User: Which surface does this nanobody cover on its target, a MoaD/ThiS family protein from a Phycisphaerae bacterium?

Target: MGSRPAAARPRERASSESTRRERTLGAVQIRVLIFGGAAALAGARSVTVEVDPPRCDLVLDALGRTLPALRPQLASARLAVNHEFAAFDRPISPEDEVALIAMVSGG

Starting nanobody: QVQLVESGGGLVQPGGRLRLSCAASGFTGSPSFMQWYRQSPGTERELVAAILGKLGLTDYGDSVKGRFTISRDNAKTTVYLEMNSLKPEDTATYYCSALRRGTEYWGRGTQVTVSS

The two are predicted to dock like this:
Amino acid sequence: MGSRPAAARPRERASSESTRRERTLGAVQIRVLIFGGAAALAGARSVTVEVDPPRCDLVLDALGRTLPALRPQLASARLAVNHEFAAFDRPISPEDEVALIAMVSGG
Amino acid sequence: QVQLVESGGGLVQPGGRLRLSCAASGFTGSPSFMQWYRQSPGTERELVAAILGKLGLTDYGDSVKGRFTISRDNAKTTVYLEMNSLKPEDTATYYCSALRRGTEYWGRGTQVTVSS
Repeated sequence: MGSRPAAARPRERASSESTRRERTLGAVQIRVLIFGGAAALAGARSVTVEVDPPRCDLVLDALGRTLPALRPQLASARLAVNHEFAAFDRPISPEDEVALIAMVSGG
Repeated sequence: QVQLVESGGGLVQPGGRLRLSCAASGFTGSPSFMQWYRQSPGTERELVAAILGKLGLTDYGDSVKGRFTISRDNAKTTVYLEMNSLKPEDTATYYCSALRRGTEYWGRGTQVTVSS
């Protein structure tokens, strides 16, 4: 006599609610201006990347994924935040002025 | 009111020289990140030269390297483009641009025509 009541009928949870999953909580959109001649390689004067958390190293990583043509330049590139070179672990806010500096030549 | 005003364009023969100026006013502080772009009819704007004066950096489009020089005045309110050895292919409208606080500002442009 082993009756085990089936307590729960599976309610299909289907799936899900797929609503616009675009809301990525915690991730931040950072617009990056591309300094100088690297813009031609990128095909754009700026690009927006989404990063979590918003730090310079993660922005550089995202630039390499988003714009593969820049990868050789990214090996020696730095970000400038508010017109100063930024450490790779520097936090960024959405209001910051962010530019990619691909150090192709000092002059 | 933020303004960028280009001047110095004109008609010049091949092999000639011109100096373009871009006067910046209305910014809080002097803008450090400034650029020259150019555009011919039917083409996309292309980079000519860029300067980030706070870091002492310059860069140039491949087609103008060795012929054009970007610089700033001592008061850091005017950016210049010295254009040497001009060619018919340099004919374009030249625009000054500055980046400040996430916004790009553009001048109205100055025409350069290189023709015999």

Expert: It covers a hydrophobic patch formed by target Leu33, Phe35, Ala99 and Ile101, bordered by Arg31, Arg45, His83, Phe85 and Glu97. Numbering is sequential along each chain rather than by an antibody scheme. All structures and outcomes here are computed, with effects judged by comparing predicted interfaces, not by measurement.

User: What about the binder substitutions Ser32→Gln, Leu52→Phe and Thr103→Ser? Ser32 touches target His83, CDR2's Leu52 touches target Phe35, and Thr103 has no steady partner.

Expert: They are predicted to improve binding greatly, giving the working design. Gln32 keeps its contact and Ser103 stays free, while Phe52 reaches target Phe35, Ala80, His83 and Ile101. The ring plausibly fills this hydrophobic site better, though this candidate cannot apportion credit.

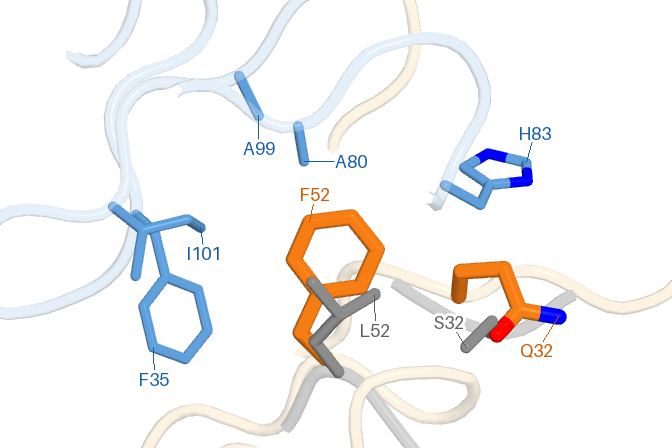
Leu52→Phe and Ser32→Gln near target Phe35, Ala80, His83 and Ile101, with old side chains gray, new ones orange and target residues blue. Dashes in these pictures mark polar contacts in a single prediction; only those that persist from model to model count as bonds in the text.

User: What if Phe52→Leu alone replaces that ring?

Expert: Reverting is predicted to impair binding, so Phe52 stays. Leucine reaches only target Phe35, suggesting that the ring's wider coverage matters.

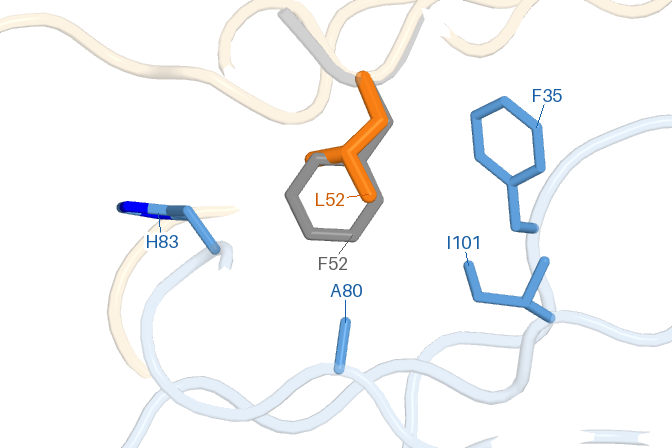
Phe52→Leu beside target Phe35, Ala80, His83 and Ile101.

User: CDR2's Leu55 rests on target Phe85. How does Leu55→Met fare?

Expert: It is predicted to impair binding sharply, leaving no reliable docking arrangement. Branched leucine may fit the ring better than flexible methionine.

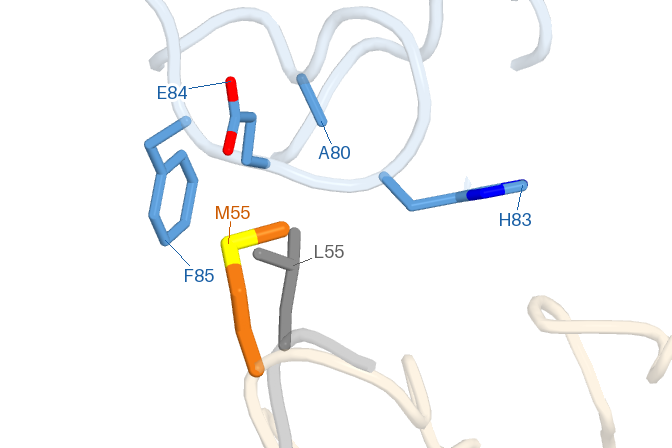
Leu55→Met near target His83, Glu84 and Phe85.

User: And Leu55→Arg, at that same contact, with Gly102→Arg, where CDR3 grazes target Arg31?

Expert: The pair is predicted to impair binding severely, and the binder's placement becomes uncertain. Losing leucine or bringing like charges together could be responsible.

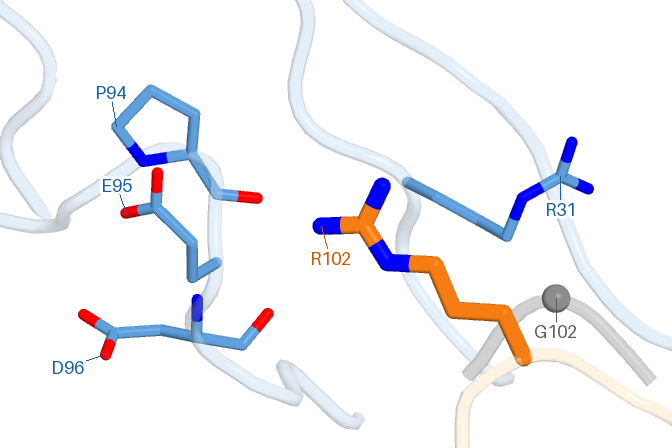
Gly102→Arg overlaid on the earlier pose, near target Arg31 and Asp96.

User: Suppose Phe52→Val and Leu55→Tyr alter the contacts with target Phe35 and Phe85 together.

Expert: That is predicted to impair binding greatly, with no dependable pose. Valine may underfill its site, or tyrosine may crowd its own.

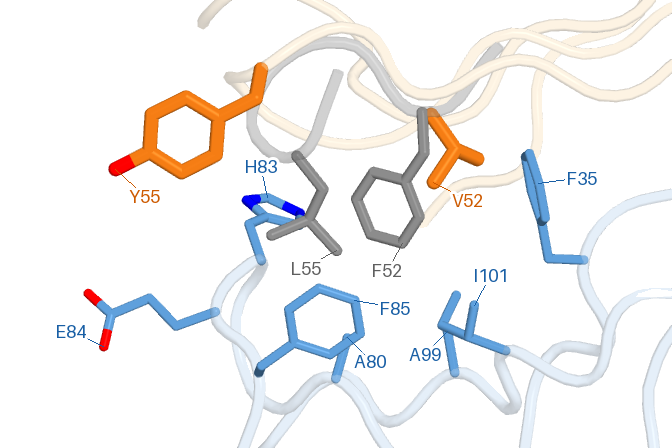
Phe52→Val and Leu55→Tyr overlaid on the earlier pose, near target Phe35, His83 and Phe85.

User: What does Gly102→Asn do at the light contact with target Arg31?

Expert: It is predicted to improve binding and joins the working design. Asn102 still only brushes Arg31, but hydrogen bonds appear from binder Gln35 and Ser97 to target Arg45, and from binder Arg101's backbone to target Arg31. The benefit may be indirect, through how CDR3 settles.

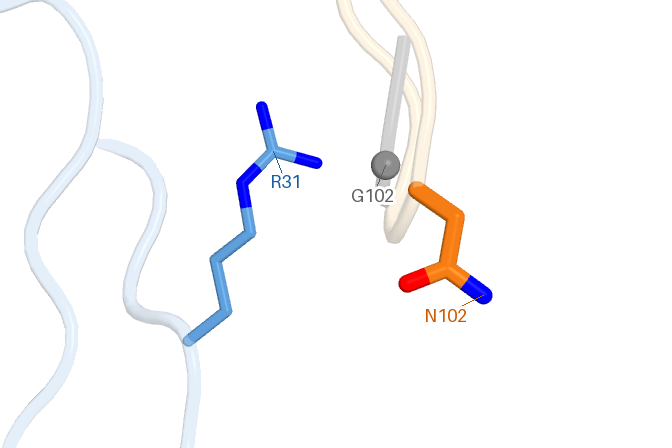
Gly102→Asn beside target Arg31.

User: With Asn102 present, what about Phe52→Leu in the site around target Phe35?

Expert: Here it is predicted to impair binding heavily. No convincing complex emerges, consistent with the ring anchoring the interface.

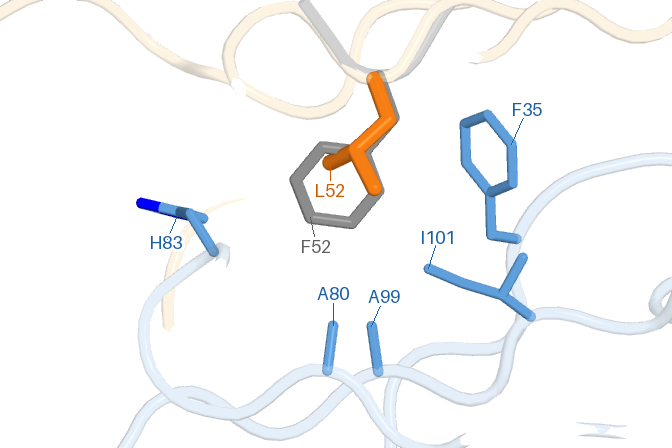
Phe52→Leu near target Phe35, Ala80, His83 and Ile101.

User: And Phe52→Leu with Lys54→Arg? CDR2's Lys54 touches target His83 and forms a salt bridge with target Glu84.

Expert: This candidate is also predicted to impair binding greatly, without a trustworthy pose. Removing the ring could suffice, so arginine's own effect is unknown.

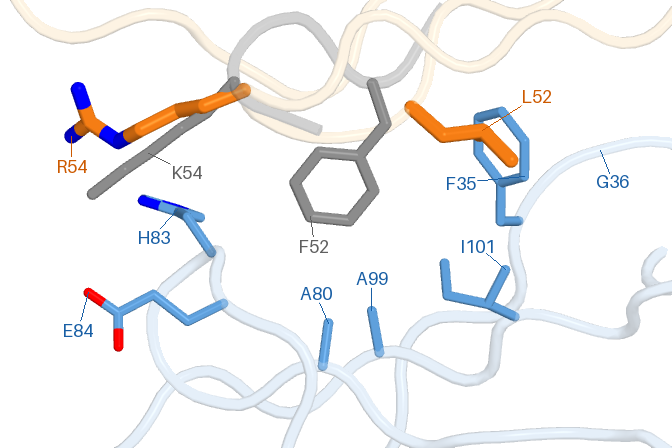
Phe52→Leu and Lys54→Arg overlaid on the earlier pose, near target Phe35, His83 and Glu84.

User: How about Phe52→Leu with Leu99→Phe? CDR3's Leu99 lies against target Leu33 and Arg45.

Expert: Together they are predicted to impair binding markedly. Phe99 keeps those partners, but Leu52 holds only target Phe35, and binder Gln35 and Arg101 lose hydrogen bonds. The underfilled site at position 52 is the likelier cause.

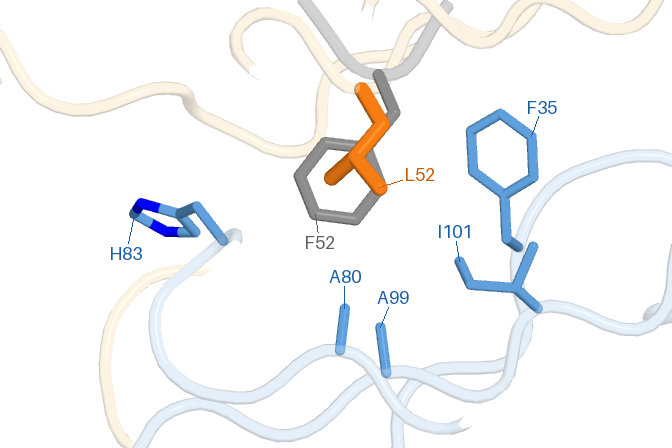
Phe52→Leu amid target Phe35, Ala80, His83 and Ile101.

User: CDR1's Phe33 sits on target Leu33 and Ala99. What does Phe33→Leu do?

Expert: It is predicted to impair binding drastically, and the docking becomes unreliable. Leucine is probably too small to cover this patch.

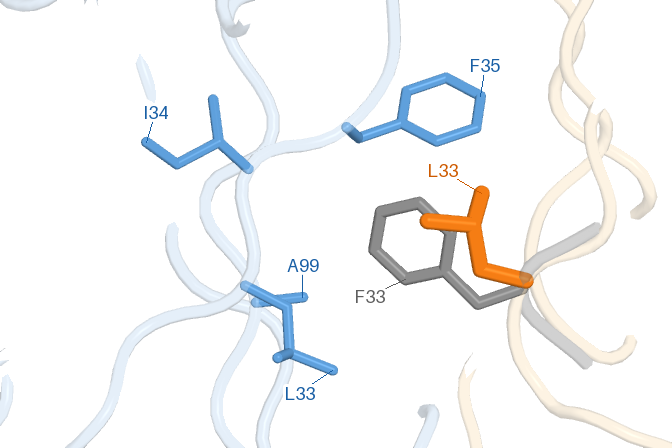
Phe33→Leu overlaid on the earlier pose, near target Leu33, Phe35 and Ala99.

User: What about Gly53→Ile, at a CDR2 position without steady contacts, plus Leu99→Phe against target Leu33 and Arg45?

Expert: These are predicted to improve binding, and both are carried forward. Ile53 has no steady partner, and Phe99 keeps leucine's. Binder Gln32 and Gln35 gain hydrogen bonds to the backbone of target His83 and Gly36 respectively, while the bonds gained with Asn102 disappear. The contacts do not reveal which substitution helps.

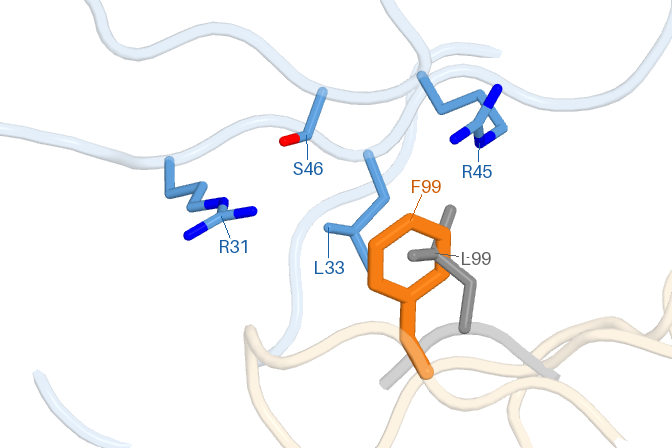
Leu99→Phe near target Leu33, Arg45 and Ser46.

User: Binder Gln35 now bonds to target Gly36, and binder Glu104 forms a salt bridge with target Arg45. What about Gln35→Thr with Glu104→Tyr?

Expert: They are predicted to impair binding severely, leaving the pose unresolved. Threonine may be too short and tyrosine lacks the charge, but their effects cannot be separated.

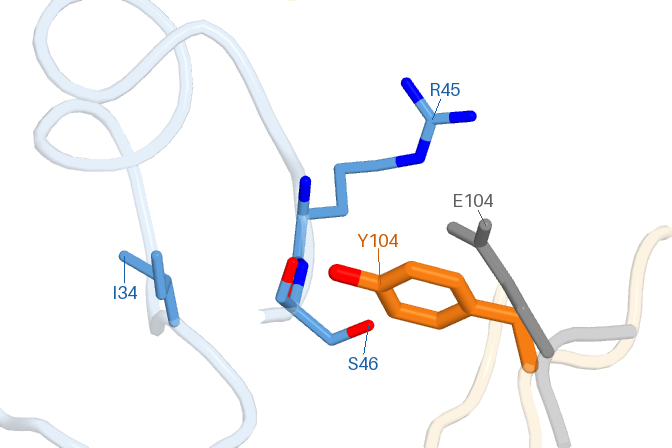
Glu104→Tyr overlaid on the earlier pose, near target Arg45 and Ser46.

User: Binder Phe33 now touches target Leu33, Phe35 and Ala99. How does Phe33→Leu fare here?

Expert: Again, it is predicted to impair binding greatly. Leucine misses target Ala99, and binder Gln35's hydrogen bond and Lys54's salt bridge vanish. The ring may help seat the whole binder.

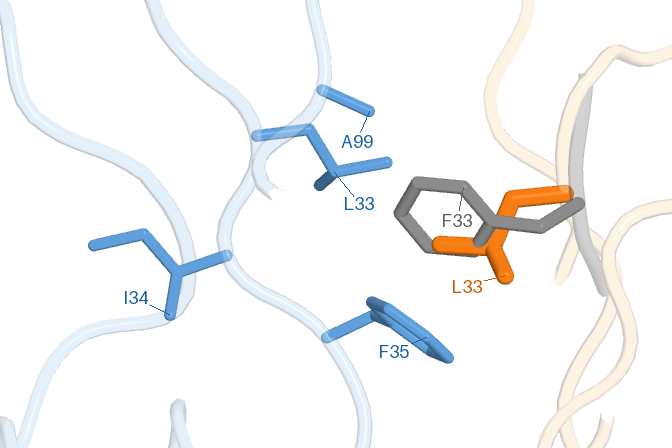
Phe33→Leu beside target Leu33, Phe35 and Ala99.

User: Consider Phe52→Trp, Leu55→Phe and Leu57→Phe. Phe52 occupies its usual site, Leu55 touches target Phe85, and Leu57 touches target Phe35, Phe85 and Ile101.

Expert: The combination is predicted to impair binding substantially. Trp52 adds target Phe85 to its partners, but Phe55 makes only glancing contacts and Phe57 retains only target Phe85. The larger rings may crowd one another.

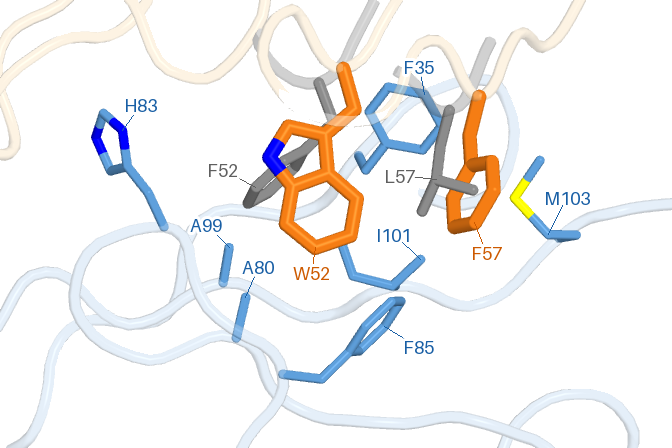
Phe52→Trp and Leu57→Phe near target Phe35, Phe85 and Ile101.

User: CDR2's Asp59 hydrogen-bonds to target Gly37's backbone and touches target Met103. What about Asp59→Gln?

Expert: This substitution is predicted to improve binding and enters the working design. Gln59 bonds to the backbone of target Gly37 and Ala102 and lies against target Phe35, which binder Leu57 releases. The longer amide can both donate and accept hydrogen bonds, which probably suits exposed backbone.

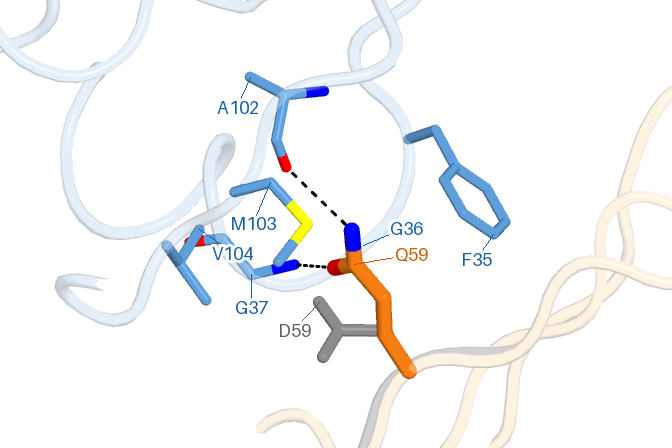
Asp59→Gln near target Phe35, Gly37, Ala102 and Met103.

User: And Gln32→Arg, Ile51→Met and Arg101→Tyr? Gln32 bonds to target His83's backbone, Ile51 grazes target Phe35, and Arg101's backbone bonds to target Glu97.

Expert: They are predicted to impair binding greatly. Arg32 gains a salt bridge with target Glu97, but both of those hydrogen bonds disappear, and Met51 and Tyr101 make only faint contact. The new charge pair apparently cannot offset the losses.

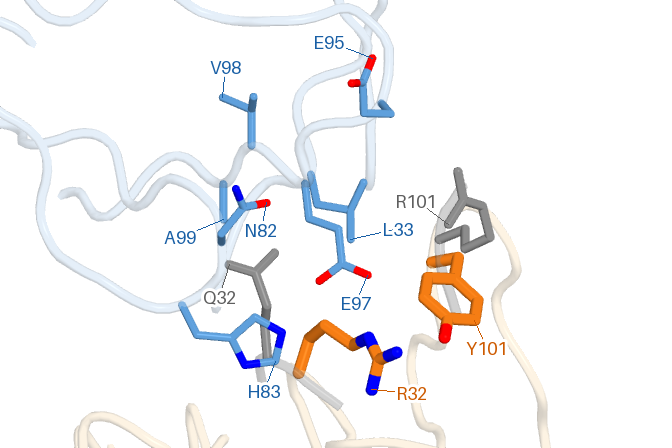
Gln32→Arg and Arg101→Tyr near target Leu33, His83 and Glu97.

User: CDR2's Ala50 nestles against target Phe35. What does Ala50→Lys do?

Expert: It is predicted to impair binding profoundly, with no credible pose. A long, charged side chain probably cannot fit this close hydrophobic contact.

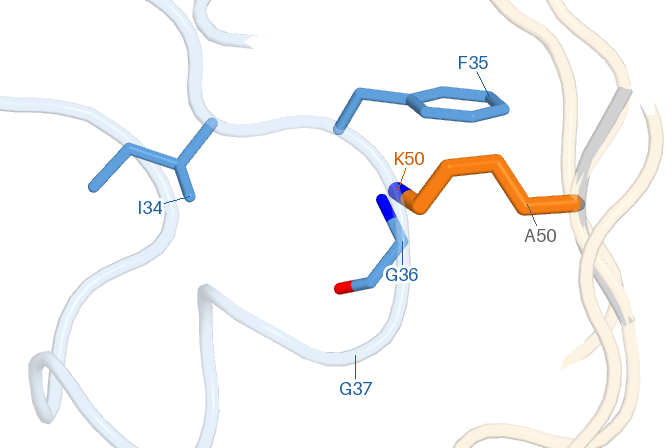
Ala50→Lys overlaid on the earlier pose, near target Phe35 and Gly36.

User: Which design is best overall, and what does this target want?

Expert: The working design carries Ser32→Gln, Leu52→Phe, Gly53→Ile, Asp59→Gln, Leu99→Phe, Gly102→Asn and Thr103→Ser. Its interface is confidently modelled, and it is predicted to improve binding greatly over the start.

Its sequence: QVQLVESGGGLVQPGGRLRLSCAASGFTGSPQFMQWYRQSPGTERELVAAIFIKLGLTQYGDSVKGRFTISRDNAKTTVYLEMNSLKPEDTATYYCSAFRRNSEYWGRGTQVTVSS

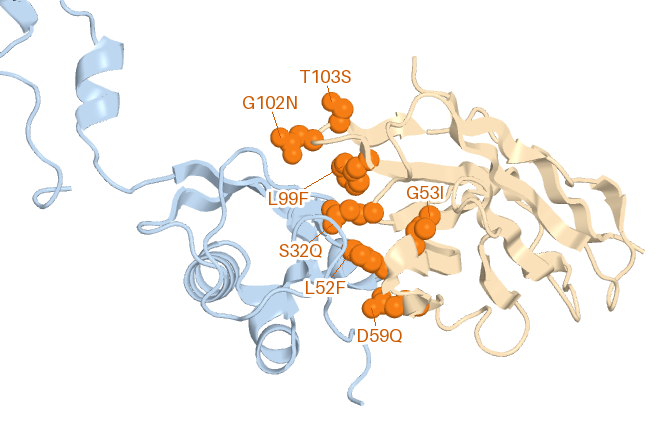
The final complex, with the target pale blue, the binder pale orange and side chains that differ from the start as orange spheres.

The predictions favor phenylalanine at binder positions 33 and 52 to cover the hydrophobic patch around target Phe35, with small Ala50 alongside and Leu55 against target Phe85. At the rim, they favor binder Gln59 for bonding to target backbone, and Asn102 over glycine near target Arg31. The best model also retains salt bridges from binder Lys54 to target Glu84 and binder Glu104 to target Arg45, though neither is tested alone. The predictions argue against shrinking Phe33 or Phe52, replacing Leu55, putting lysine at position 50, or enlarging several CDR2 side chains at once.